The target, a bacterial MOSC domain-containing protein (possibly a single domain of it): MDPSLLQINQKPKSKGKPGLPKTSTDYAIVSKQGLENDFNNFRSFKKKNDPNMALMLLSYDIIKNLNIEGWPVQPGDLGENLTFNNIDYSKFSPLQQYRVGEIEMEISFICDPCMTLKHLPYIGNEKVKDFIKTLVGRRGWYARVLKPGKIRKGDLLKKI

The starting design, an 89-residue minibinder: GLEEVIKELLPIIEKLKNKSQDKSVPIDARMAYNKARSKAEEIARNIKIYMEDKEAGAPESKLVKQMKQIKKDMKELEKLIEKAEKLDQ

Structure prediction before any mutation:
Amino acid sequence: MDPSLLQINQKPKSKGKPGLPKTSTDYAIVSKQGLENDFNNFRSFKKKNDPNMALMLLSYDIIKNLNIEGWPVQPGDLGENLTFNNIDYSKFSPLQQYRVGEIEMEISFICDPCMTLKHLPYIGNEKVKDFIKTLVGRRGWYARVLKPGKIRKGDLLKKI
Amino acid sequence: GLEEVIKELLPIIEKLKNKSQDKSVPIDARMAYNKARSKAEEIARNIKIYMEDKEAGAPESKLVKQMKQIKKDMKELEKLIEKAEKLDQ
Repeated sequence: MDPSLLQINQKPKSKGKPGLPKTSTDYAIVSKQGLENDFNNFRSFKKKNDPNMALMLLSYDIIKNLNIEGWPVQPGDLGENLTFNNIDYSKFSPLQQYRVGEIEMEISFICDPCMTLKHLPYIGNEKVKDFIKTLVGRRGWYARVLKPGKIRKGDLLKKI
Repeated sequence: GLEEVIKELLPIIEKLKNKSQDKSVPIDARMAYNKARSKAEEIARNIKIYMEDKEAGAPESKLVKQMKQIKKDMKELEKLIEKAEKLDQ
């Protein structure tokens, strides 16, 4: 099976409660700043929309492994914009370039665990520290957008 | 040159990755190693961006700012590694 885009996840700018689930979508428009309909407080206010962090990605094998370990994680729950299938997380490394649909992106660096994960209904304040500890080394990757464009669920992930 | 700096960072990144995933290492040290790994990867990324911007003819003022930040980040990386190693004792 070829690596492909399993799910596109975004969180619109919201004045509401933290922890509202990300909305999945069948397609998205991607600019140099990331998904047009995605808002992230950390990137916006702490990192001033750093283009190196325009997208966050994760492979589904991590989600499956977390499920085996007893965490009922679903695609998008870890804050990733792009959930990829049919590729091992170990295949990603810095400076690799990929095409997905119309876009080209380049892997930047790993994501740190984030306390906002406490807003997942199965985590909460009690379990968030243990959850963050289990995510060390497998929380996902940031990527920058080399070529803007459209992406769709099912688009192939091609290394370039 | 800067390509040599990236080449030197790659084995450092690999060592930090391995330490952050080594179950015999205390969890607080593993978290600190992971943070150092993230900073080292960010530095490698920013060095590549600097090189690309220079080749594309970016203004000298932008290049000076980028290099100043890279040097600051290299010093921070050293401190993050030192902290992780102290926690690993």

Every structure and outcome below was computed rather than measured, so effects on binding are at best plausible estimates.

The binder initially met the target through its second helix. Each round edited the incumbent, meaning the best design so far.

Round 1 tried M31V/E42I. The binder's M31 lay against target K133, while its E42 touched target F109 and sat near the negative charge of target D50. The pair came out behind in the prediction. No reliable binding arrangement emerged, and the effects of the two edits could not be separated.

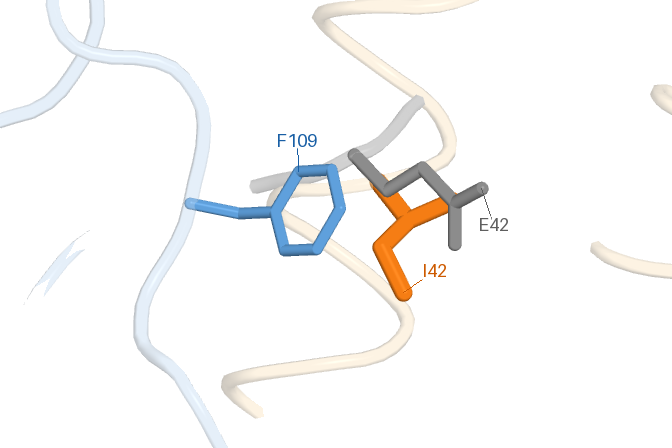
E42I beside target F109, with the old side chain in gray, the new one in orange and target residues in blue. Here and below, any dashes link polar atoms that lie close in one sampled model; some don't hold up in repeat predictions, and the text doesn't count them.

Round 2 made I27M, at another binder residue resting on target K133. This was predicted to destabilize the complex greatly, and the binder could not be placed with confidence. Perhaps compact, branched isoleucine fitted this spot better than long, flexible methionine.

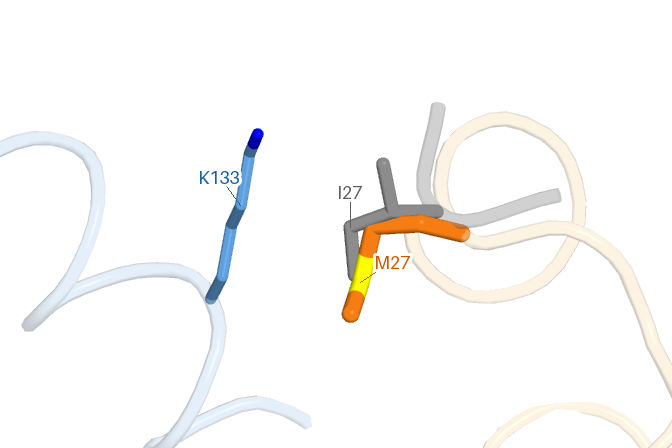
I27M with target K133.

In round 3, E42K reversed the charge of the glutamate near target F109 and D50. It came out far ahead in the prediction and became the incumbent. Lysine still touched F109, so relief of the repulsion with D50 was a likely reason. Elsewhere, binder I13 reached target P94, and binder K17 and Q21 formed hydrogen bonds to the target backbone at S90 and G137, respectively. Binder S38 lost its bond to the backbone of target I110.

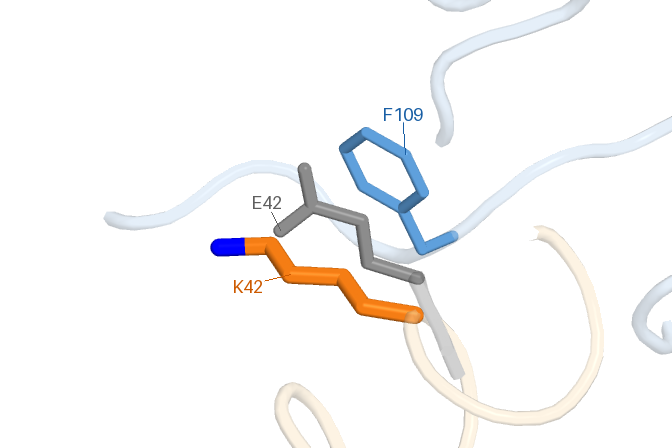
E42K with target F109.

Round 4 combined E14V/S38R. On the binder's first helix, E14 only grazed target S93, while on the second, S38 lay against target I110. The variant fell far behind in the prediction. It gave no trustworthy pose, leaving no contacts to show which edit was responsible.

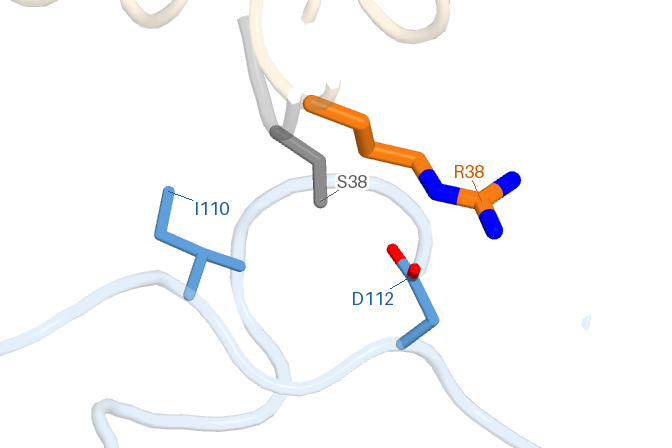
S38R with target I110 and D112.

Round 5 tested K48R, replacing a lysine that formed a salt bridge with target E106 close to the positive target R144. Strong destabilization of the complex was predicted. Arginine kept the bridge and touched target L95, but binder R45 lost its hydrogen bonds to target S108 and the backbone of I107. The bulkier group may have disturbed this neighbor one helical turn away, even though the charge was conserved.

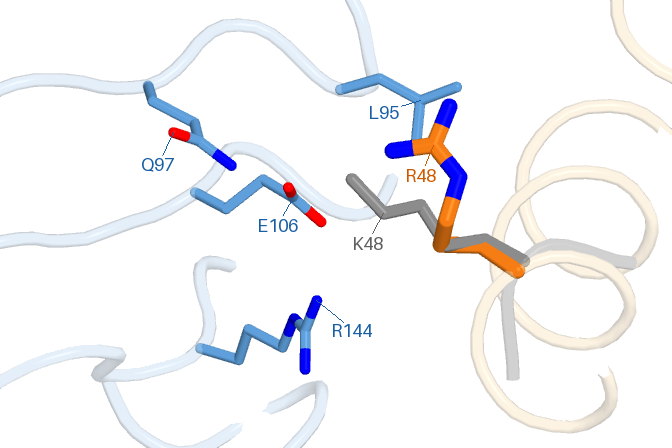
K48R among target L95, Q97, E106 and R144.

Round 6 introduced R45D. Besides making those hydrogen bonds, the arginine paired with target E106 and touched target N52, S108 and R144. The edit came out far behind in the prediction, with no dependable placement of the binder. Aspartate was probably too short to keep these interactions, and it would have brought negative charge toward E106.

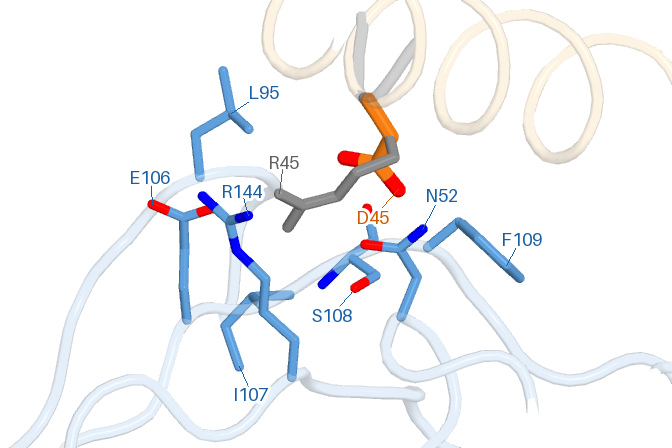
R45D laid onto the earlier design's pose, with target residues including N52, E106, S108 and R144.

Round 7 made R37L, where arginine lay against target I110 and W141 and hydrogen-bonded to the backbone of target G137. The change was predicted to destabilize the complex. Leucine retained only the I110 contact, and binder N34 also lost its bond to G137. A side chain unable to donate hydrogen bonds may have loosened the hold on this target loop.

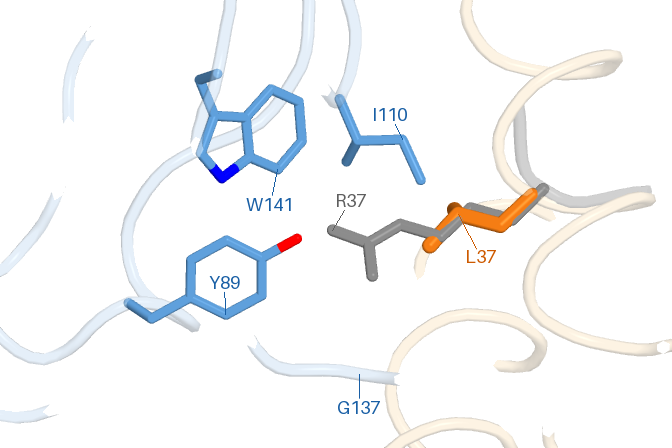
R37L with target Y89, I110, G137 and W141.

Round 8, R37I/K42G, replaced the same arginine along with the lysine on target F109. The prediction put it far behind and offered no convincing complex. Isoleucine lacks arginine's polar tip, and glycine both removes a side chain and tends to weaken helices, so either could have contributed.

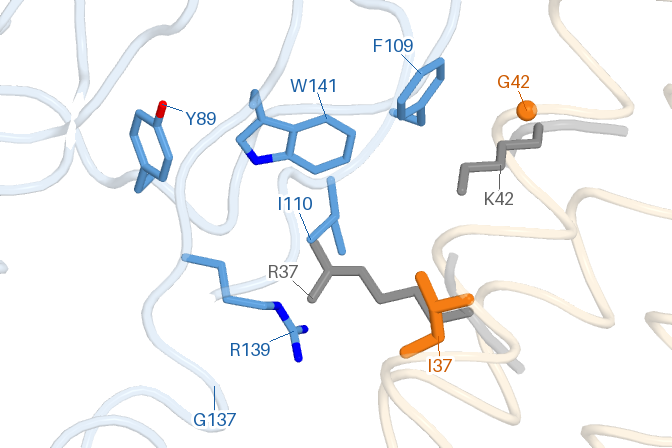
R37I/K42G with target residues including F109, I110, G137 and W141.

In round 9 the edit was E41F. This glutamate nestled among target P94, F109, I110 and W141 and hydrogen-bonded to the I110 backbone. Phenylalanine was predicted to destabilize the complex severely. The ring kept those neighbors and added target S93, I107 and S108, but could not make the backbone bond. Hydrogen bonds from binder N34 to target G137 and from binder R45 to target S108 also disappeared. Broader contact apparently did not repay the lost polar interactions.

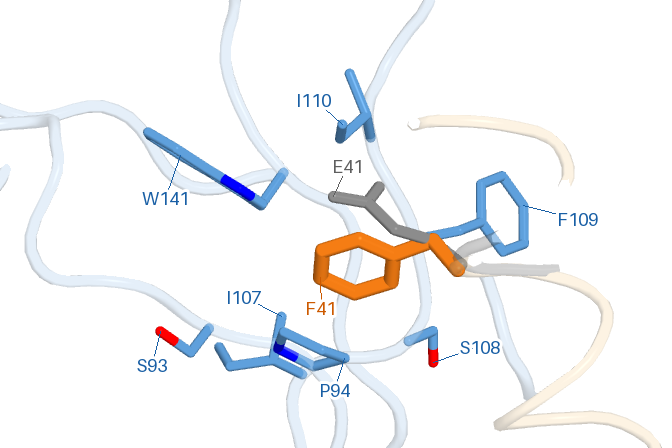
E41F with target residues including P94, F109, I110 and W141.

Round 10 tried M31F, at a methionine that now only brushed target K133 and V136. The result was roughly level in the prediction, and the incumbent stayed. The ring settled against target I132, K133 and V136, suggesting that extra packing at this edge was worth little.

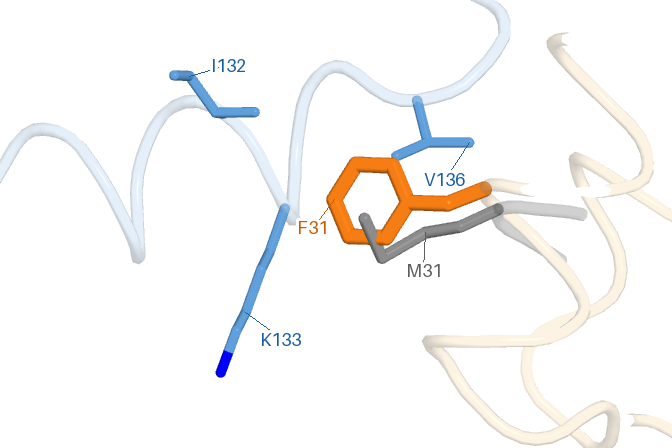
M31F with target I132, K133 and V136.

Round 11 paired S38R/R45V, changing the serine on target I110 and the arginine bonded to target E106, I107 and S108. It came out ahead in the prediction, and both edits were carried forward. Binder R38 lay against target F109, I110 and D112, making a salt bridge with D112 and a hydrogen bond to the I110 backbone. Binder V45 touched only target S108.

The new bonds, together with removal of a positive charge beside target R144, may have outweighed what R45 had supplied, though neither edit was tested alone. S38R had also appeared in round 4, a reminder that a losing pair does not condemn each of its members.

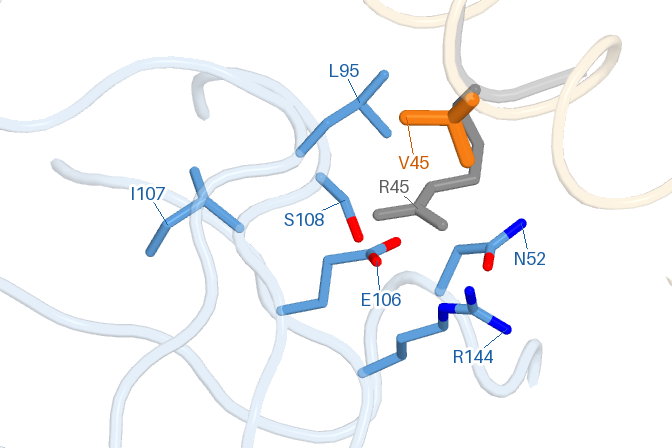
R45V with target N52, L95, E106, I107, S108 and R144.

Round 12 made L10F on the binder's first helix, where leucine scarcely reached target P94. The edit was predicted to stabilize the complex and joined the incumbent. Phenylalanine covered target P94 and L95, although binder I13 left P94 and binder K17 lost its bond to target S90. The larger ring probably spanned the gap to this nonpolar patch better.

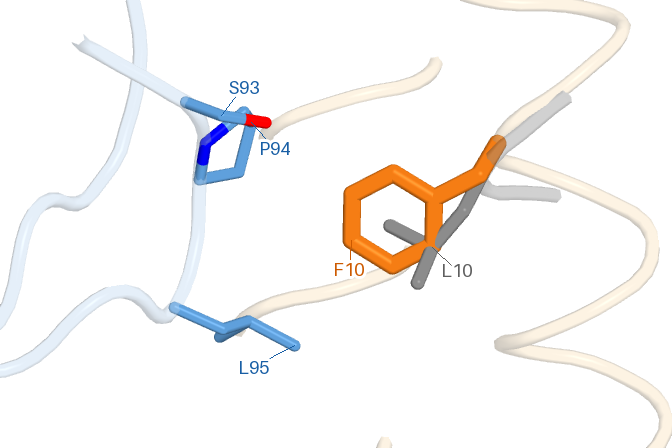
L10F with target S93, P94 and L95.

Round 13, F10L/K48I, took that ring off target P94 and L95 and replaced the lysine that touched target L95 and paired with E106. This variant landed far behind in the prediction. Binder L10 made no consistent contact, and I48 kept only L95. Reversing the previous gain likely explained part of the drop, and the missing salt bridge may have added to it.

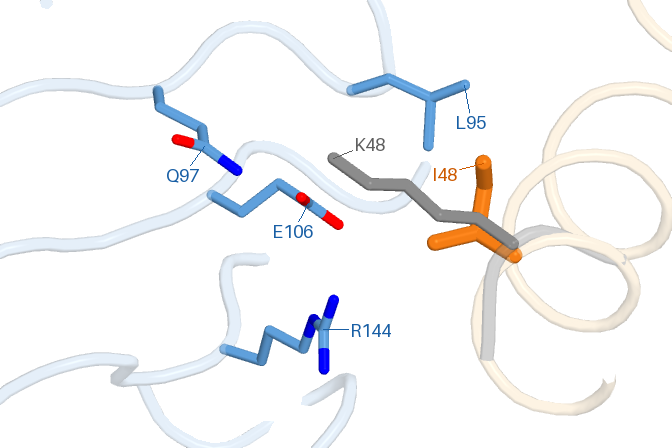
K48I with target L95, Q97, E106 and R144.

Round 14 tested R37P/K42R, at residues resting on target I110 and F109, respectively. A large destabilization was predicted, and the binder's position was uncertain. Proline within a helix was the natural suspect because it interrupts backbone hydrogen bonding, but its effect was not isolated.

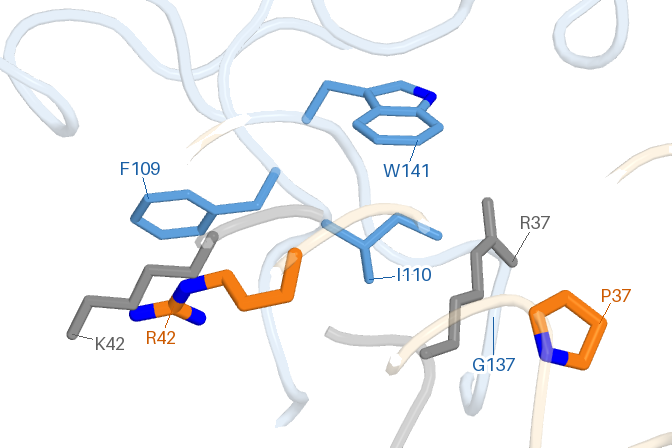
R37P/K42R with target F109, I110, G137 and W141.

Round 15 made K48L alone, again replacing the lysine on target L95 and E106. It came out behind in the prediction. Leucine preserved the L95 contact and removed the repulsion with target R144, but gave up the salt bridge. Since arginine had kept that bridge and still fared poorly, this position seemed to need lysine's shape as well as its charge.

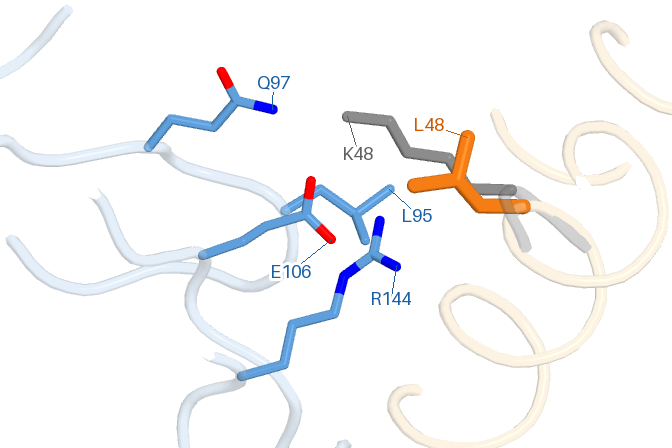
K48L with target L95, Q97, E106 and R144.

The best design was the incumbent from round 12, carrying L10F/S38R/E42K/R45V. It came out far ahead of the starting design in the prediction, with a confidently modelled interface.

Its sequence: GLEEVIKELFPIIEKLKNKSQDKSVPIDARMAYNKARRKAEKIAVNIKIYMEDKEAGAPESKLVKQMKQIKKDMKELEKLIEKAEKLDQ

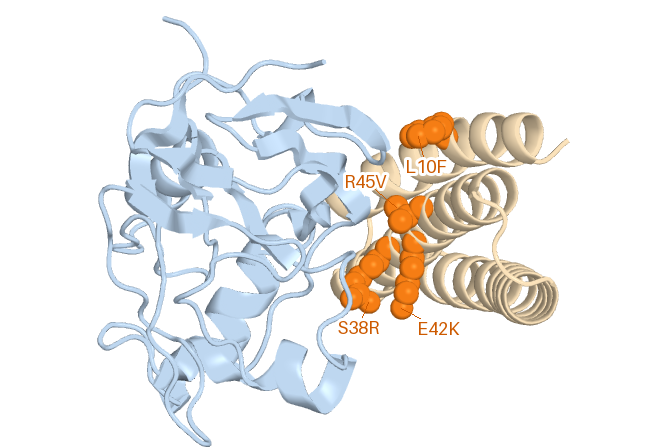
The whole final complex, with the target in pale blue, the binder in pale orange and the side chains of L10F/S38R/E42K/R45V as orange spheres.

Against this target, the predictions favored a helix lying across target F109 and I110, secured by well-placed polar groups. At its center, binder E41 bonded to the I110 backbone, and position 42 strongly preferred lysine to glutamate. Binder R38, reaching target D112, and the small nonpolar V45 were favored as a pair. Toward one end, binder I27 lay on target K133, N34 bonded to the target G137 backbone, and R37 did better than leucine. Toward the other, binder K48 and E52 paired with target E106 and R144. From the first helix, an aromatic ring at position 10 covered target P94 and L95.

The predictions argued against acidic residues at binder positions 42 and 45, methionine at 27, and arginine or leucine at 48. They also discouraged trading the polar groups at 37 and 41 for hydrophobic ones, even when the replacement touched more of the target.